How can an antibody hold a surface where greasy side chains lie among charged groups and exposed backbone? Covering nonpolar atoms is generally rewarded, but polar atoms stripped of water need new partners. That is the problem posed by this site on large ribosomal subunit protein uL23 from Azotobacter vinelandii.

Target sequence: MNQERVFKVLLGPHISEKATVLAESKKQFVFKVATDATKLEIKKAVEALFDVKVANVTTLNVQGKTKRTVRGLGKRNDWKKAYVALQPGQDLDFASSAE

Starting antibody Fv: VH: QITLKESGPTLVKPTQTLTLTCTFSGFSLSTSRGWDSWIRQPPGKALEWLALITYNDVYENNPSLKSRLTVTKDTSKNQVVLTMTNMDPVDTATYYCARQYSGGYFAYWGQGTLVTVSS VL: DIQMTQSPSSLSTSVGDRVTITCRASQGIENLLAWYQQKPGKAPKLLIYEASKLQSGVASRFSGSGSGTDFTFTISSLQPEDVATYFCQQAGTWVPTFGQGTKLEIK

In silico complex, binder last:
């Protein structure tokens, strides 16, 4: 995957970090991604951009917000997010926090 | 203590190429996983992001300026270098290098260097 | 590009007053917003990230709120050292964009 596609698959920095409640306590990172992005493309883009190993990618199509207005229905564009879990011992929090 | 410092010319003539260097102290670029950006601020105006380069040499430029910008990294000198071609008086600004905070936020900044473009 | 619009452009108030500055994004950015303080002749200083999270070492009188397109920055009790320009920055895309700034002065 070339650098140009990486910045087209991932639409920006990760939007949140989500801790799981499973016994293993695994972190997931959430990204906004291109609607046509495949799980494999997302995995490759995250691995290339952050130099990490991805364990799992789950995607969710988020339906655009529907407005019920006096003129009728308005709908924002659909978008896609990806939940990315890393292999054990990996992290995306590079140069993070001034701790 | 991490510090960033911009260096280069303060006066450039129109059409010339600007080369600015950001020198890092307090850590090594070869081992640090930070992302580094160039950002400028014209007098009295908003900041404008120019370009970034990651620790693993992935880079991106502001699309509005993409043909004019080159960013490189020299880990042996602990430096990131911006090259900007075809300078114009509208490019007069204070130029900053900044290290990106996780999630696209800039937690570390150099002091800035004013570059004036005039004949 | 996502345009960021701040209000007001300048503000003059008294020590101890509550200060409120707003920032609006031209499209939704969830909570991906930062607030910076910039004193004359100095580089910006990150105060708030992810709309509401206080950066380490930043005084607790500074706070932020909002999501989507509308964001608010607050100084609960203005101190003399808070004279500066304040601006927001969106981090919802690879090309970050900044508000034009709010110049804060003391009467």
């Amino acid at each position: 995957m070339n650098q140009e596609r990486v910045f087209k698959v991932l639409l920006g920095p990760h939007i949140s970090e989500k801790a799981t409640v499973l016994a293993e306590s695994k972190k997931q990172f959430v990204f906004k991604v291109a609607t046509d992005a495949t799980k494999l493309e997302i995995k490759k883009a995250v691995e290339a951009l952050f130099d990490v190993k991805v364990a799992n990618v789950t995607t969710l199509n988020v339906q655009g917000k529907t407005k019920r207005t006096v003129r009728g229905l308005g709908k924002r564009n659909d978008w896609k997010k990806a939940y990315v879990a890393l292999q054990p011992g990996q992290d995306l929090d590079f140069a993070s926090s001034a701790e | 203590q991490i510090t960033l410092k911009e260096s280069g010319p303060t006066l450039v003539k129109p059409t010339q190429t600007l080369t600015l260097t950001c020198t890092f102290s307090g850590f090594s670029l070869s081992t640090s996983r930070g992302w580094d950006s160039w950002i400028r601020q014209p007098p009295g105006k908003a900041l404008e992001w120019l370009a970034l380069i990651t620790y693993n040499d992935v880079y991106e430029n502001n699309p509005s300026l993409k043909s004019r910008l080159t960013v490189t990294k020299d880990t042996s000198k602990n430096q990131v270098v911006l090259t900007m071609t075809n300078m114009d008086p509208v490019d007069t600004a204070t130029y900053y290098c900044a290290r990106q905070y996780s999630g696209g936020y800039f937690a570390y900044w150099g002091q800035g260097t004013l570059v004036t473009v005039s004949s | 590009d996502i345009q960021m619009t701040q209000s007001p452009s300048s503000l003059s108030t008294s020590v101890g007053d509550r200060v409120t500055i707003t920032c609006r994004a031209s499209q939704g950015i969830e909570n991906l917003l930062a607030w910076y303080q910039q004193k004359p002749g100095k580089a910006p200083k990150l105060l708030i990230y992810e709309a509401s999270k206080l950066q380490s070492g930043v005084a607790s009188r500074f706070s932020g709120s909002g999501s989507g397109t509308d964001f608010t920055f607050t100084i609960s009790s203005l101190q003399p050292e808070d004279v500066a320009t304040y601006f927001c920055q969106q981090a919802g895309t690879w090309v970050p964009t900044f508000g034009q700034g709010t110049k804060l002065e003391i009467k």

Every structure and outcome here comes from computation, and none from measurement. The prefixes H: and L: mark the antibody's heavy and light chains, target residues have no prefix, and numbering is sequential along each chain. Each mutant is compared with the parent sequence, the best design so far.

In CDR-L2, L:Ser56 rests against Ala98, near the target's C-terminus. What does L:S56M do?

Result: The computed ranking hardly moves, and the parent sequence stays. Methionine meets Glu99 instead, apparently an even trade.

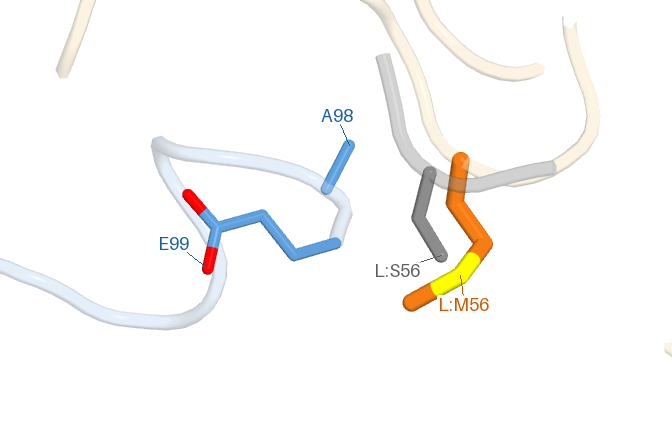
L:S56M is shown near Ala98 and Glu99, with the old side chain gray, the new one orange and target residues blue. The close-ups each come from a single predicted structure, whose polar contacts are dashed; a bond that most other predictions lack is treated as absent in the text.

H:Trp35 in CDR-H1 lies against Leu49 and Phe50, while L:Ser56 touches Ala98. How does H:W35V + L:S56I fare?

Result: The pair is computed to be unfavorable and is dropped. No reliable pose emerges. Losing the aromatic ring is a plausible cause, but the two mutations are not separated.

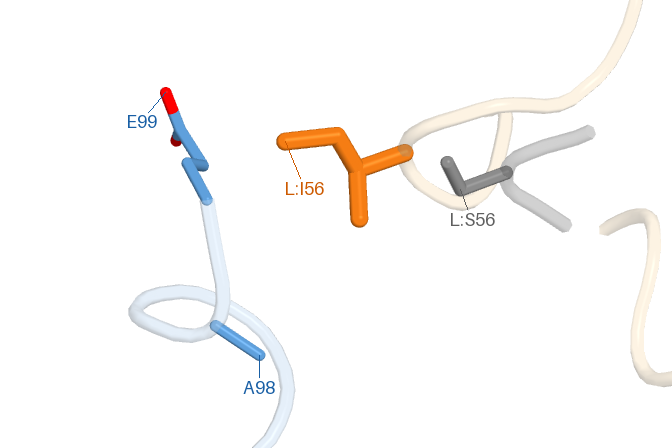
L:S56I is shown near Ala98 and Glu99.

L:Gly92 in CDR-L3 only grazes Leu11 and Gly12. What follows from L:G92Y?

Result: The mutation is predicted to be neutral and is set aside. Tyrosine reaches Lys32, but the hydrogen bond from the H:Tyr59 backbone to Gln3 disappears, perhaps offsetting the gain.

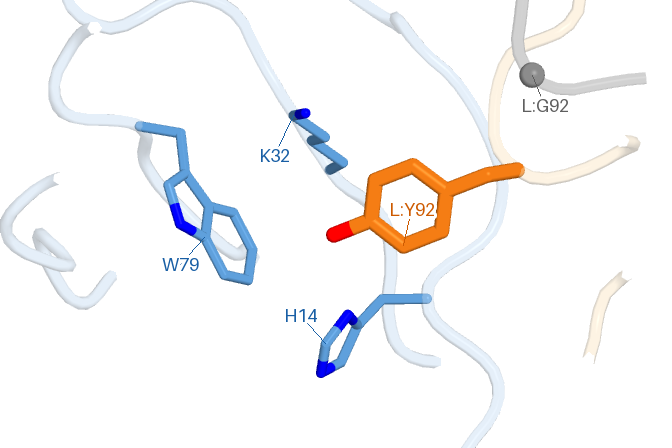
L:G92Y is shown with His14, Lys32 and Trp79.

L:Trp94 in CDR-L3 nestles among Phe7, Leu10, Leu11, Gly12, Pro13 and Leu49, hydrogen-bonding to the Leu10 backbone. What happens with L:W94I?

Result: This mutant is computed to be strongly unfavorable and is discarded. Its pose is uncertain. Isoleucine probably cannot replace the broad indole ring, and its side chain donates no hydrogen bond.

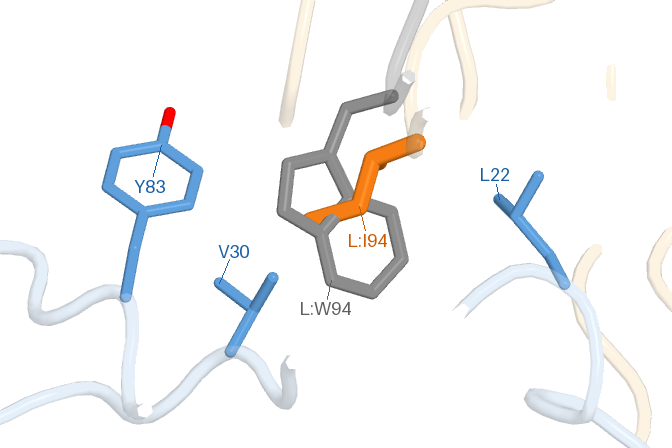
L:W94I is shown with Leu22, Val30 and Tyr83, the old binder laid onto the new pose.

How does L:W94L fare in that same indole site, between Phe7, Leu49 and the Leu10 to Pro13 loop?

Result: Leucine is also computed to be strongly unfavorable, with no dependable pose, so tryptophan stays. Hydrophobicity alone seems insufficient here.

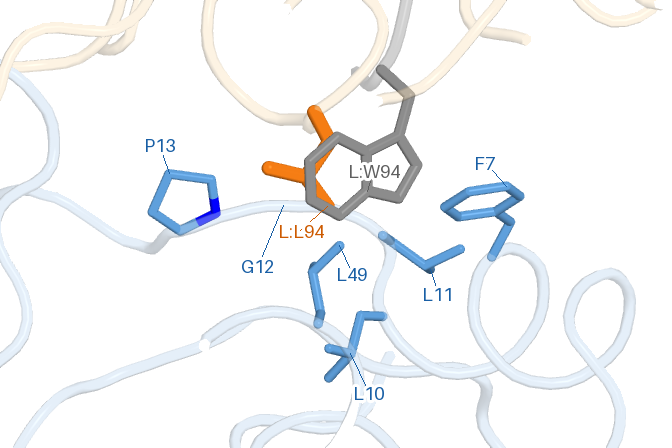
L:W94L is shown with Phe7, Leu10 to Pro13, and Leu49.

What does H:W35Y do to the position covering Leu49 and Phe50?

Result: The computed effect is unfavorable, and tryptophan is retained. Tyrosine keeps both neighbors and hydrogen-bonds to the Leu49 backbone, but H:Tyr55 and H:Tyr59 lose their hydrogen bonds. Accommodating the hydroxyl may disturb CDR-H2.

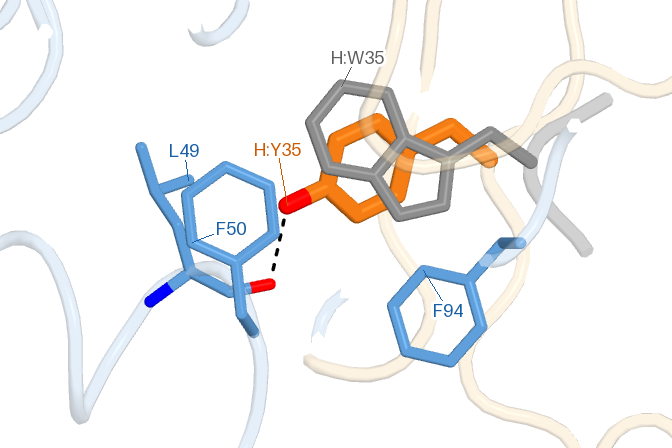
H:W35Y is shown with Leu49, Phe50 and Phe94.

H:Val58 in CDR-H2 contacts Gln3, Phe7 and Leu49, while H:Arg99 in CDR-H3 has no consistent target partner. What comes of H:V58S + H:R99Q?

Result: The prediction is essentially unchanged, and neither mutation is kept. Serine retains only Gln3, and glutamine likewise finds no lasting partner. Valine's nonpolar contacts appear dispensable in this pairing.

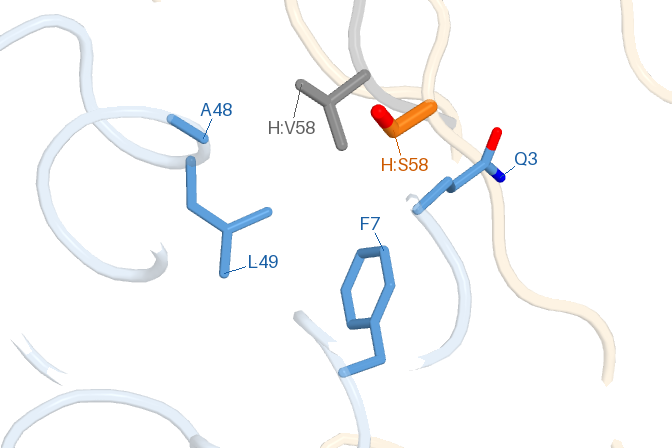
H:V58S is shown with Gln3, Phe7, Ala48 and Leu49.

L:Thr93 in CDR-L3 brushes Leu11, Gly12 and Pro13. What is the effect of L:T93S?

Result: The mutant is computed to be level with the parent sequence, which stays. Serine skims the same residues, suggesting that threonine's methyl group contributes little.

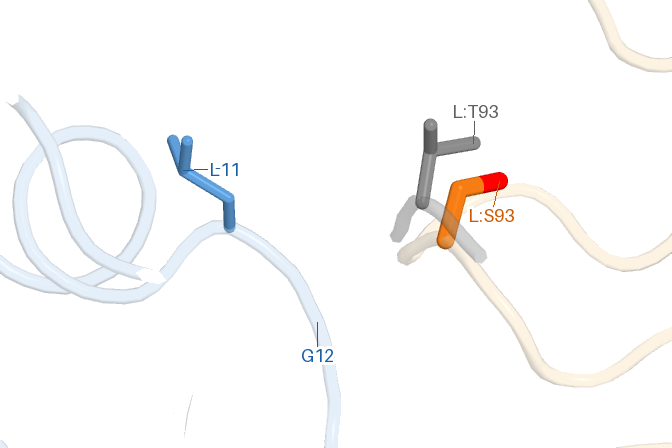
L:T93S is shown beside Leu11 and Gly12.

H:Glu60 in CDR-H2 sits against Phe7, and L:Gly92 lightly touches Leu11 and Gly12. How does H:E60L + L:G92Y compare?

Result: The pair is computed to be favorable and becomes the parent sequence. Leucine keeps the Phe7 contact, while tyrosine lies along Lys32 and hydrogen-bonds to it. Since L:G92Y alone is neutral, removing a charge beside the phenyl ring probably helps, though the gain may need both mutations.

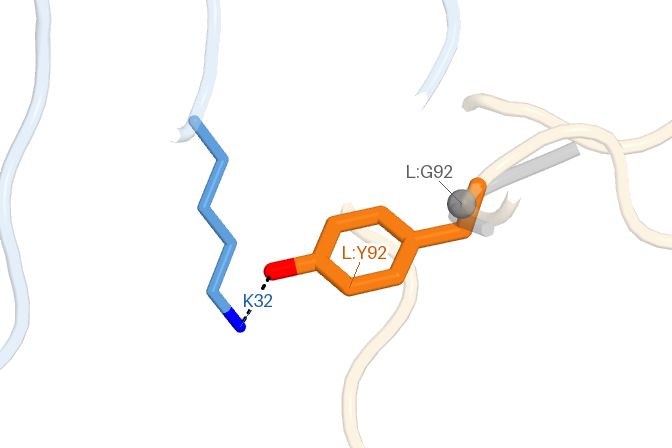
L:G92Y is shown with Lys32.

In this parent sequence, H:Ser102 in CDR-H3 hydrogen-bonds to His14 and touches Phe94. What does H:S102Y bring?

Result: No clear change is predicted, so serine remains. Tyrosine contacts Ile15, Phe50 and Leu92 to Phe94, hydrogen-bonding to that stretch's backbone. Losses elsewhere, including the bond from L:Tyr92 to Lys32, may cancel the benefit.

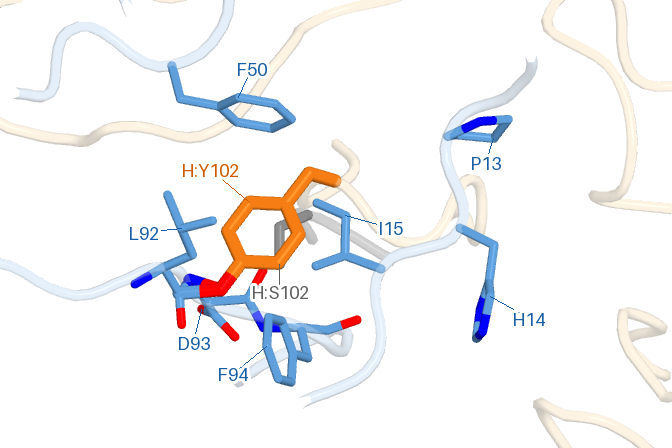
H:S102Y is shown with His14, Ile15, Phe50 and Leu92 to Phe94.

H:Gln100, also in CDR-H3, just reaches Phe94. What about H:Q100I?

Result: It is computed to be neutral and is not adopted. Isoleucine settles against Phe94, but H:Arg33 leaves that ring, so one contact may simply replace another.

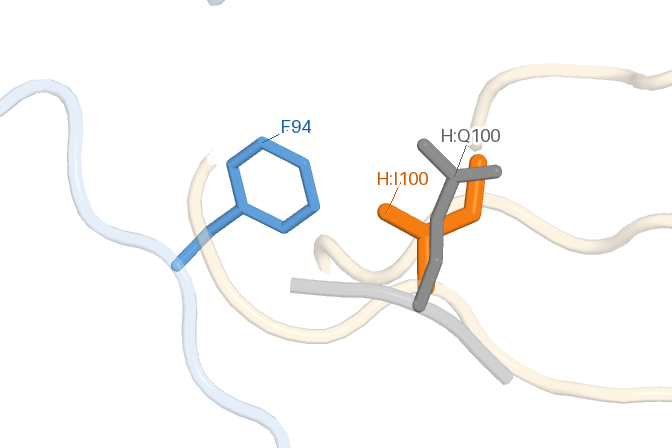
H:Q100I is shown beside Phe94.

H:Arg33 in CDR-H1 hydrogen-bonds to the Phe50 backbone and touches Phe94, while L:Thr93 skims Leu11 to Pro13. How does H:R33W + L:T93F fare?

Result: The calculation gives a near tie, and the parent sequence stands. Tryptophan meets Phe50, and phenylalanine meets Leu11 and Lys32. The pose shifts and sheds hydrogen bonds to Gln3 and Lys32, possibly the price of fitting the rings.

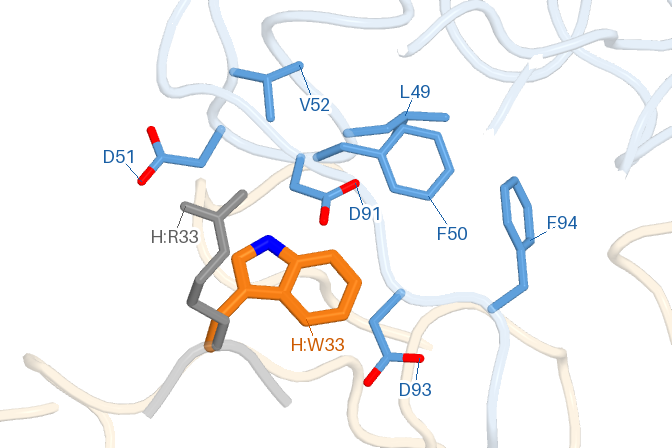
H:R33W is shown with Leu49 to Val52, Asp91, Asp93 and Phe94.

H:Tyr101 in CDR-H3 leans on Ala95 and Ser96 in the target's tail. What does H:Y101S do?

Result: It is computed to be slightly favorable and joins the parent sequence. Serine touches only Ala95, while H:Tyr55 regains its hydrogen bond to the Phe50 backbone. Less bulk may let neighboring loops settle.

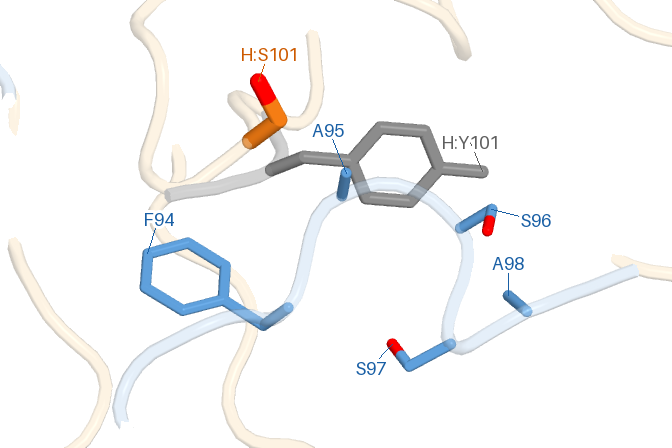
H:Y101S is shown along Phe94 to Ala98.

H:Asn56 in CDR-H2 hydrogen-bonds to the Ala48 backbone and touches Asp51, while H:Val58 contacts Gln3, Phe7 and Leu49. What follows from H:N56T + H:V58E?

Result: The predicted effect is negligible, and both are left out. Threonine bonds to the Ala48 and Leu49 backbones and contacts Leu49 to Asp51. Glutamate lies against Val6, Phe7 and Leu49, where its charge could offset any gain.

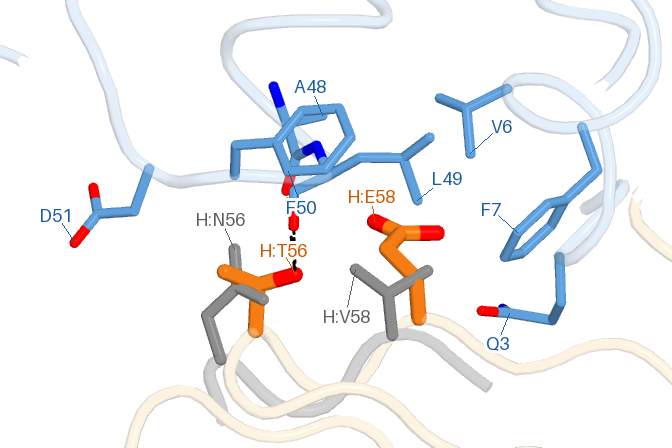
H:N56T + H:V58E is shown with Gln3, Val6, Phe7 and Ala48 to Asp51.

H:Trp35 now touches Leu49, Phe50 and Phe94. How does H:W35F compare?

Result: The two are computed to be about equal, and tryptophan stays. Phenylalanine still covers Leu49 and Phe50. This fits a preference for a ring without a hydroxyl, although tyrosine is tested in a different parent sequence.

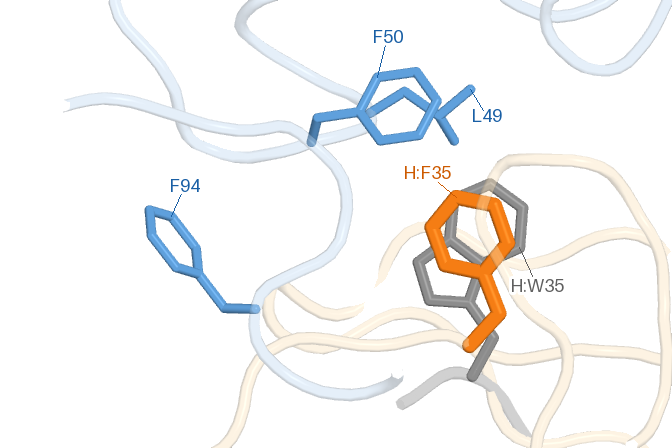
H:W35F is shown with Leu49, Phe50 and Phe94.

H:Leu60 rests on Phe7. What happens with H:L60Y?

Result: Little changes in the prediction, so leucine is kept. Tyrosine also contacts Phe7, suggesting that either uncharged, largely nonpolar side chain serves.

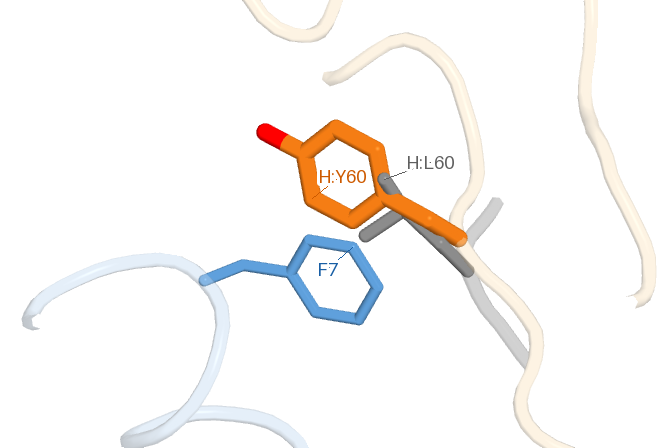
H:L60Y is shown beside Phe7.

H:Asn56 still bonds to the Ala48 backbone and touches Asp51. What does H:N56I do?

Result: The mutation is computed to be slightly favorable and is carried forward. Isoleucine gives up the hydrogen bond and lies across Leu49, Phe50 and Asp51, while the L:Tyr92 backbone gains a bond to Lys32. Nonpolar cover probably suits this helix end. Threonine reaches the same residues, but is more polar and is tested only alongside H:V58E.

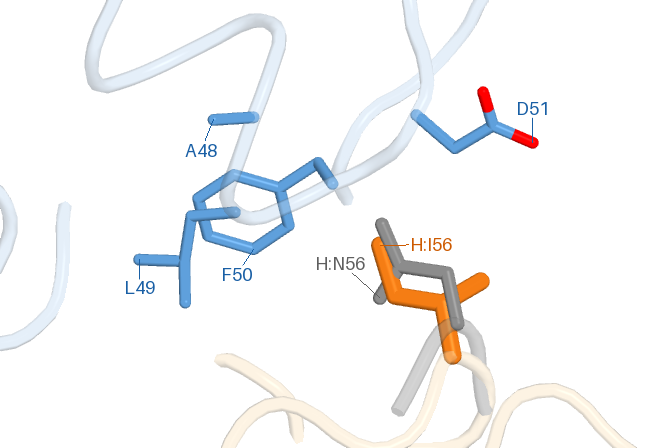
H:N56I is shown with Ala48 to Asp51.

The best design overall carries H:N56I + H:E60L + H:Y101S + L:G92Y. It is computed to be far more favorable than the start, with moderate confidence in its modelled interface.

Final sequence: VH: QITLKESGPTLVKPTQTLTLTCTFSGFSLSTSRGWDSWIRQPPGKALEWLALITYIDVYLNNPSLKSRLTVTKDTSKNQVVLTMTNMDPVDTATYYCARQSSGGYFAYWGQGTLVTVSS VL: DIQMTQSPSSLSTSVGDRVTITCRASQGIENLLAWYQQKPGKAPKLLIYEASKLQSGVASRFSGSGSGTDFTFTISSLQPEDVATYFCQQAYTWVPTFGQGTKLEIK

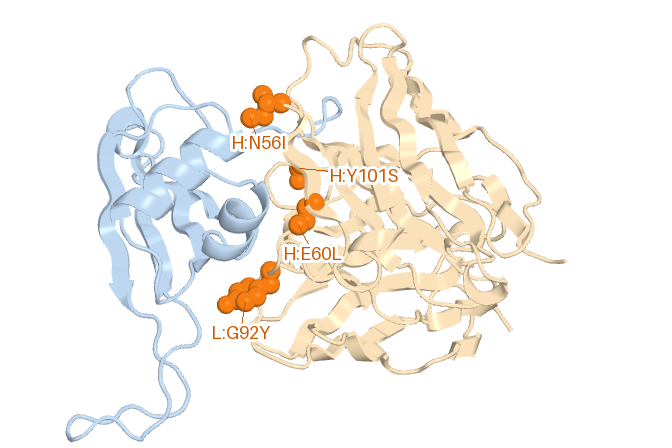
The final complex is shown with the target pale blue, the binder pale orange and side chains that differ from the start as orange spheres.

The predictions favor a binder built around L:Trp94, whose indole spans Phe7, Leu49 and the Leu10 to Pro13 loop while bonding to the backbone. They also favor tryptophan or phenylalanine at H:35 over Leu49 and Phe50, and leucine or tyrosine at H:60 against Phe7, in company with L:Tyr92 at Lys32. Milder preferences are for nonpolar isoleucine at H:56 and small serine at H:101.

The predictions argue against isoleucine or leucine at L:94, tyrosine at H:35 and, less certainly, valine at H:35 or glutamate at H:60. Extra contacts alone are a poor guide, since those made from H:100 and H:102 around Phe94 bring no computed gain.